Target, a glyoxalase-like domain-containing protein from Actinomycetes: MLDHLVYAGPDLADAVARVAAVTGVTPVPGGRHVGVGTANHLADLGAGMYLEVIGPDPEQPDPDAPRPFGIDDLTEPALVAWAVRTADIDATIAAARAHGFDPGDATEMSRETGDGETLRWRLTPPSVPGTLHPFLIDWGSTPHPTTRDLPSLPLLMVTGTHPDPDSVLAVTDALGLELLVRRAAKAGLTAALRTPEGRQVALS

Starting nanobody: QVQLVESGGGLVRTGGSLRLSCAASGSDLFSYLSKWYRQAPGLQREWIATILILVPNEYASSVEGRFTGSRENEETVYLYLNNLEPEDTAVYYCEVSRVLSSDKYWGQGTQVTVSS

The site consists of target strands carrying M1, L2, M49, W82, L156–T159, L179, L180, R182, A192, R194 and Q200–A202, with nearby loop residues including P154, L155 and G176–E178. All structures here are predictions, and every outcome is inferred from them without any measurement.

Numbering runs sequentially along each chain and follows no antibody scheme. Swapped residues are the binder's, and the partners they touch are the target's. Each candidate is built on and compared with the template, the best design so far.

R98I+L100Y+S101V alters CDR3, where R98 grazes A47, S101 grazes G176–E178, and L100 rests on L2, W82 and L179 while making a backbone hydrogen bond with E178. The candidate ranks about the same and is not kept. Y100 lies on M1, L2 and V158 without that bond, V101 meets M1, and I98 has no stable partner. Gains and losses may cancel.

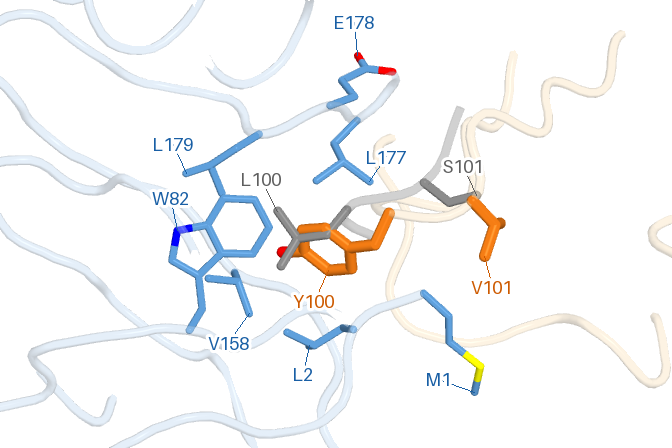
L100Y and S101V near target M1, L2, W82 and E178, with old side chains gray, new ones orange and target residues blue. These views use one predicted model apiece and draw its polar contacts as dashes; the description keeps to bonds found in a majority of the models.

L33K+V55N+S102Y touches all three CDRs. L33 brushes M157 and E178, V55 leans on R182, and S102 skims G176 and L177. This ranks far worse, and the model cannot place the binder reliably. A charge beside the greasy M157 could be costly, but no single swap can be blamed.

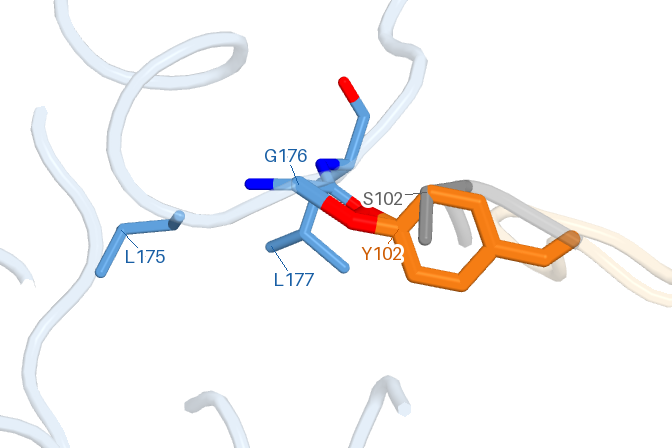
S102Y beside target L175, G176 and L177.

In F30L+K35Y+V99E, the outgoing F30 lightly touches L155 and L156, K35 forms a salt bridge with E178, and V99 sits on V158. The result is far inferior by the score. L30 meets P154, Y35 hydrogen-bonds to E178, and E99 lies against M157 and V158, bonding to the latter's backbone. Losing a charge pair while adding an acid on a nonpolar patch may outweigh these contacts.

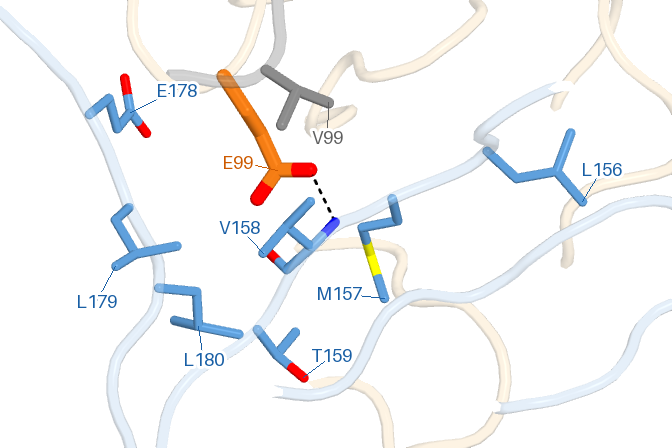
V99E with target M157, V158 and E178.

I53F+S101P+S102H replaces I53, nestled in CDR2 against L156, M157, A192 and Q200, and two serines at the edge of the G176 loop. It is expected to hurt badly. No trustworthy pose emerges, so a crowded ring at 53 or a proline-stiffened CDR3 are only guesses at the cause.

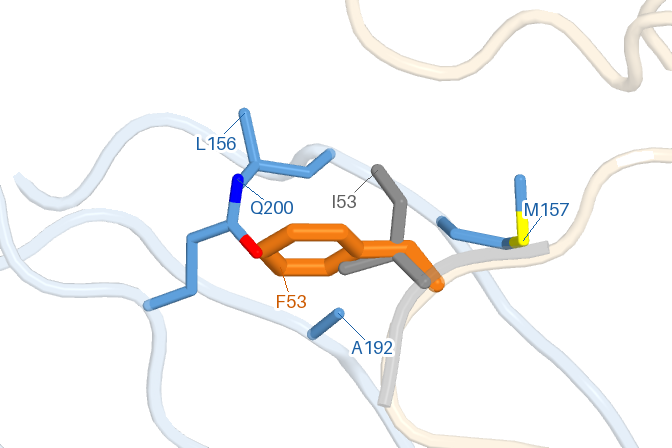
I53F, overlaid on the template's pose, with target L156, M157, A192 and Q200.

V55Q changes only the CDR2 valine that leans on R182. It ranks better and becomes the template. Q55 lies against T159 and hydrogen-bonds to it, while binder Y32 gains a backbone bond with L156. A longer polar side chain probably suits this threonine and arginine corner better than a short greasy one.

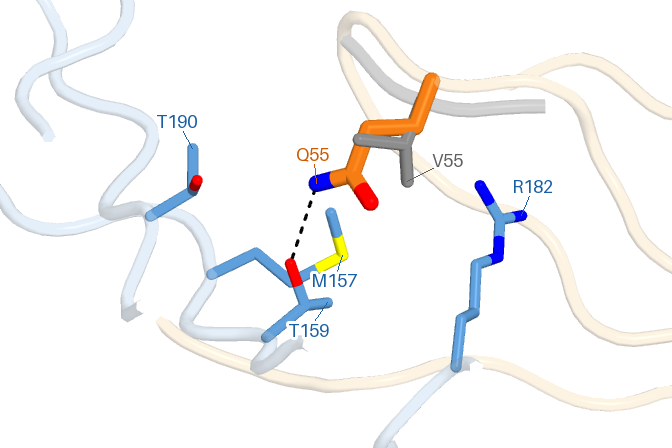
V55Q near target T159 and R182.

S31A+S97A+S101G removes three hydroxyls. S31 rests on L155 and L156, while S97 and S101 make only glancing contact around E178. The candidate is superior by the score and is carried forward. A31 bonds backbone to backbone with L155 and L156, A97 meets E178, and the backbones of G101 and binder L100 bond to E178, the latter also to L2. Smaller residues may let the main chains pair more closely, though the credit cannot be divided.

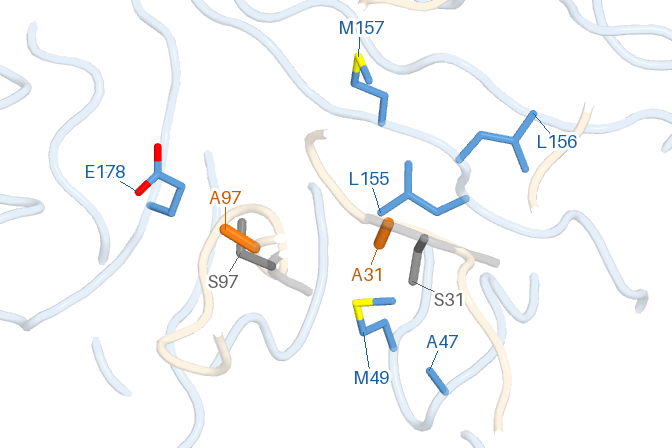
S31A and S97A with target L155, L156 and E178.

L33A trims a CDR1 leucine that now lies against M157 and E178. This is expected to hurt. A33 scarcely reaches M157, and binder A31 and A97 lose their hold on L155 and E178 respectively. The leucine appears to fill space that steadies its neighbours.

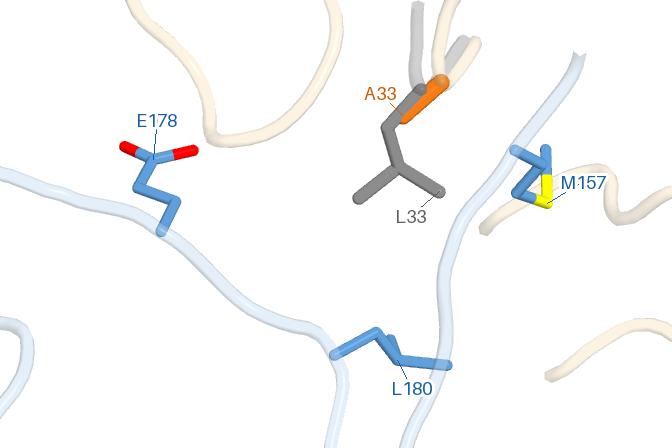
L33A with target M157, E178 and L180.

Q55S+V99L+L100I replaces Q55, hydrogen-bonded to T159 and R182, V99 on V158, and L100, with its nonpolar contacts and backbone bonds to L2 and E178. It ranks worse. S55 retains only R182, and L99 shifts to M157. I100 still covers L2, W82 and L179, but the backbone bonds at binder positions 100 and 101 vanish. The lost hydrogen bonds are a plausible cause.

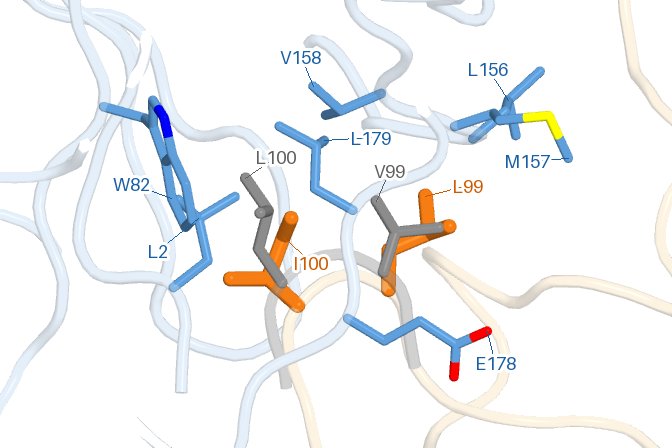
L100I and V99L with target L2, W82, M157, V158 and E178.

F30N exchanges a CDR1 ring resting on P154 for a small amide. The swap is expected to help and joins the template. N30 touches L156 instead, and binder framework residue E74 moves off L156 to lie against R194. These small shifts do not clearly explain the gain.

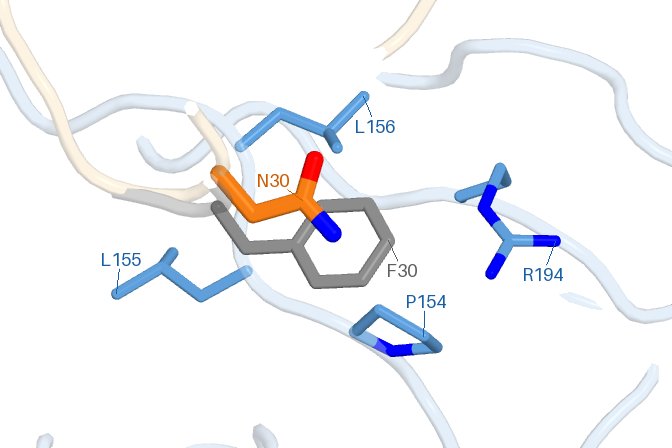
F30N near target P154, L156 and R194.

K104R swaps the CDR3 lysine that forms a salt bridge with E178. The score is about level, so the template stands. Arginine makes the same bridge, suggesting that either positive group serves.

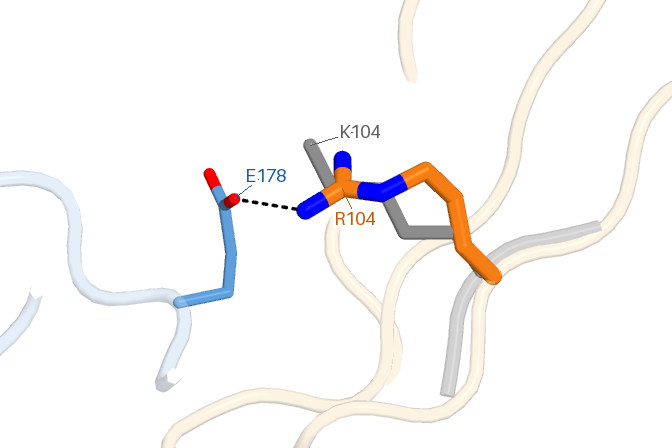
K104R with target E178.

Q55E puts an acid in place of the amide bonded to T159 and R182. It is expected to make little difference and is not adopted. E55 holds T159 and forms a salt bridge with R182, while binder I53 loses Q200. The cost of stripping water from the charge may offset the bridge.

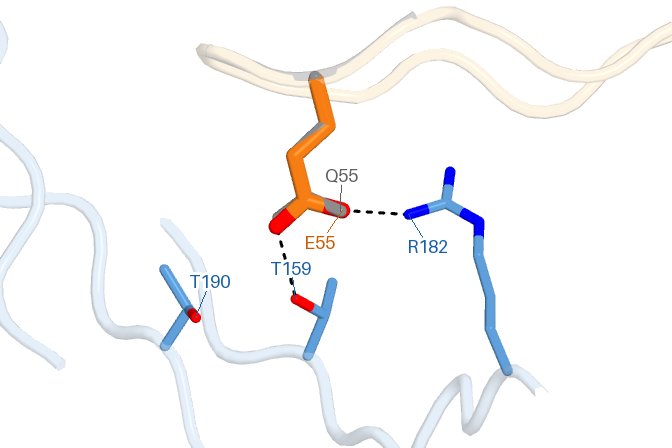
Q55E with target T159, R182 and T190.

L54F enlarges the CDR2 leucine lying along Q200, V201 and A202. The candidate is inferior by the score. F54 adds A192, but binder I53 loses Q200 and Q55 loses its bond to T159. The ring probably nudges the loop out of position.

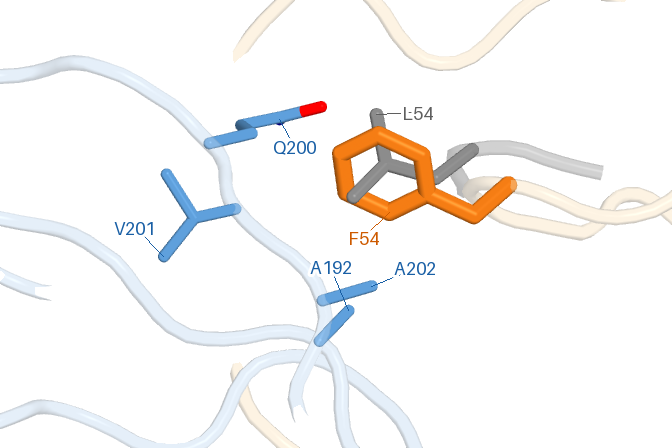
L54F with target A192 and Q200–A202.

I53V+A97I+V99A changes I53 on L156, M157, A192 and Q200, A97 on E178, and V99 on V158. It ranks worse. V53 no longer reaches A192 or Q200, I97 stays on E178, and A99 touches M157 and V158. Binder D28 gains a salt bridge with R194, but A31 lets go of L155. Looser seating of CDR1 and CDR2 may be responsible.

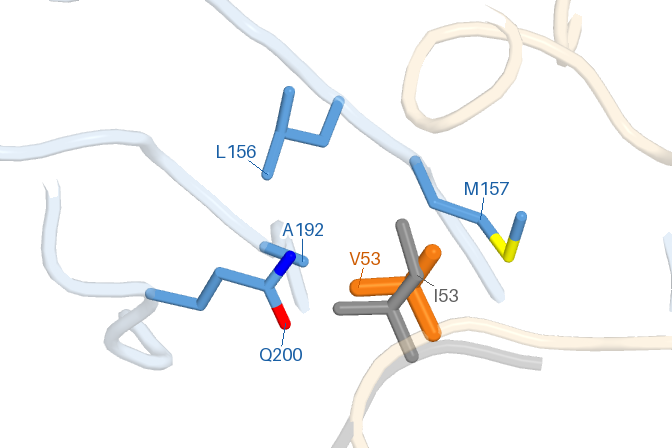
I53V with target L156, M157, A192 and Q200.

N30V+K35Q+L100W replaces N30 on L156, K35 paired with E178, and L100, bonded to L2 and E178. The set is expected to hurt greatly. V30 keeps L156, but Q35 finds no lasting partner. W100 spreads over L2, W82, L155 and V158, and its backbone bonds to M1 instead. Giving up both links to E178 likely costs more than the ring supplies.

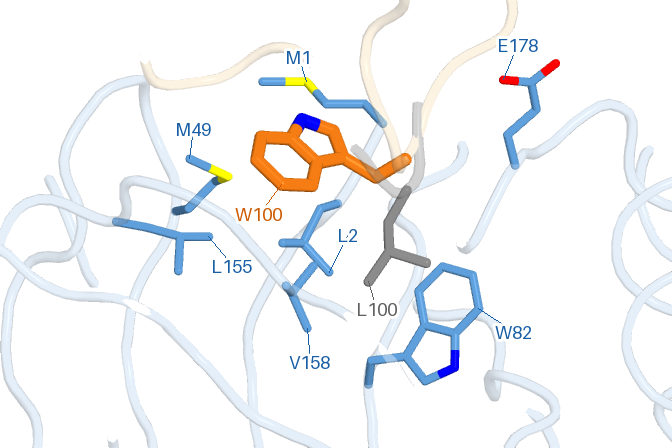
L100W with target M1, L2, W82, V158 and E178.

V99I+L100G+K104R changes V99 on V158, the K104 bridge to E178, and L100, which covers L2, W82 and L179. The candidate ranks better and is kept. G100 gives up that cover yet preserves the backbone bonds to L2 and E178, I99 moves onto M157, and R104 maintains the bridge. Binder A31, L33 and L52 gain M49, L180 and M157 respectively. Since K104R alone is neutral, the benefit probably involves 99 or 100, perhaps by letting the binder settle closer.

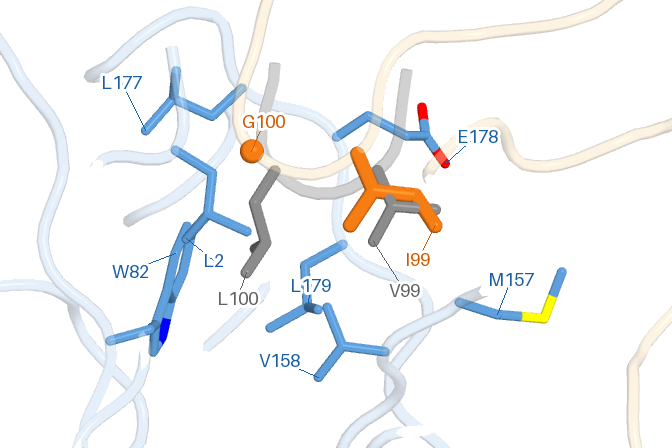
L100G and V99I with target L2, W82, M157 and E178.

This last template is the best overall, ranking far better than the start, with a confidently predicted interface. It carries F30N+S31A+V55Q+S97A+V99I+L100G+S101G+K104R.

Final sequence: QVQLVESGGGLVRTGGSLRLSCAASGSDLNAYLSKWYRQAPGLQREWIATILILQPNEYASSVEGRFTGSRENEETVYLYLNNLEPEDTAVYYCEVARIGGSDRYWGQGTQVTVSS

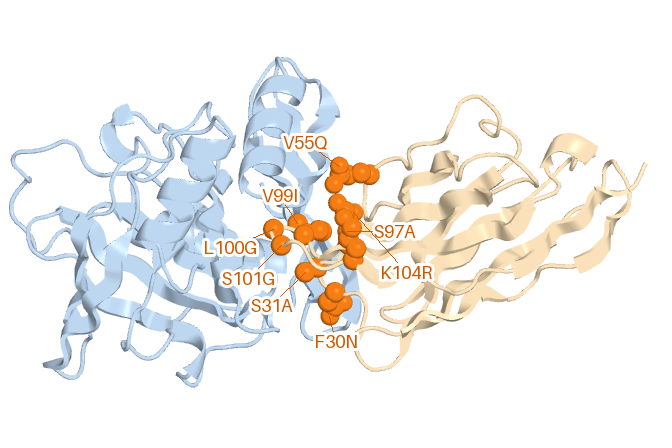
The final complex, with the target pale blue, the binder pale orange and side chains that differ from the start as orange spheres.

For this target, the predictions favor backbone pairing through small residues: binder A31 with target L155 and L156, and binder G100 and G101 with target E178, G100 also reaching L2. They favor aliphatic side chains at binder 33, 52, 53 and 99 around target M157, and leucine at 54 along target Q200–A202. Binder 55 suits glutamine or glutamate, both long enough to span target T159 and R182, and 30 does better with asparagine than phenylalanine. Lysine or arginine at binder 104 pairs with target E178, and binder E74 with target R194.

The predictions disfavor shrinking binder L33 or placing phenylalanine at 54. Less certainly, because these swaps come in groups, they argue against resizing binder I53, putting an acid at 99 or tryptophan at 100, and replacing K35, although its salt bridge is not among the final contacts.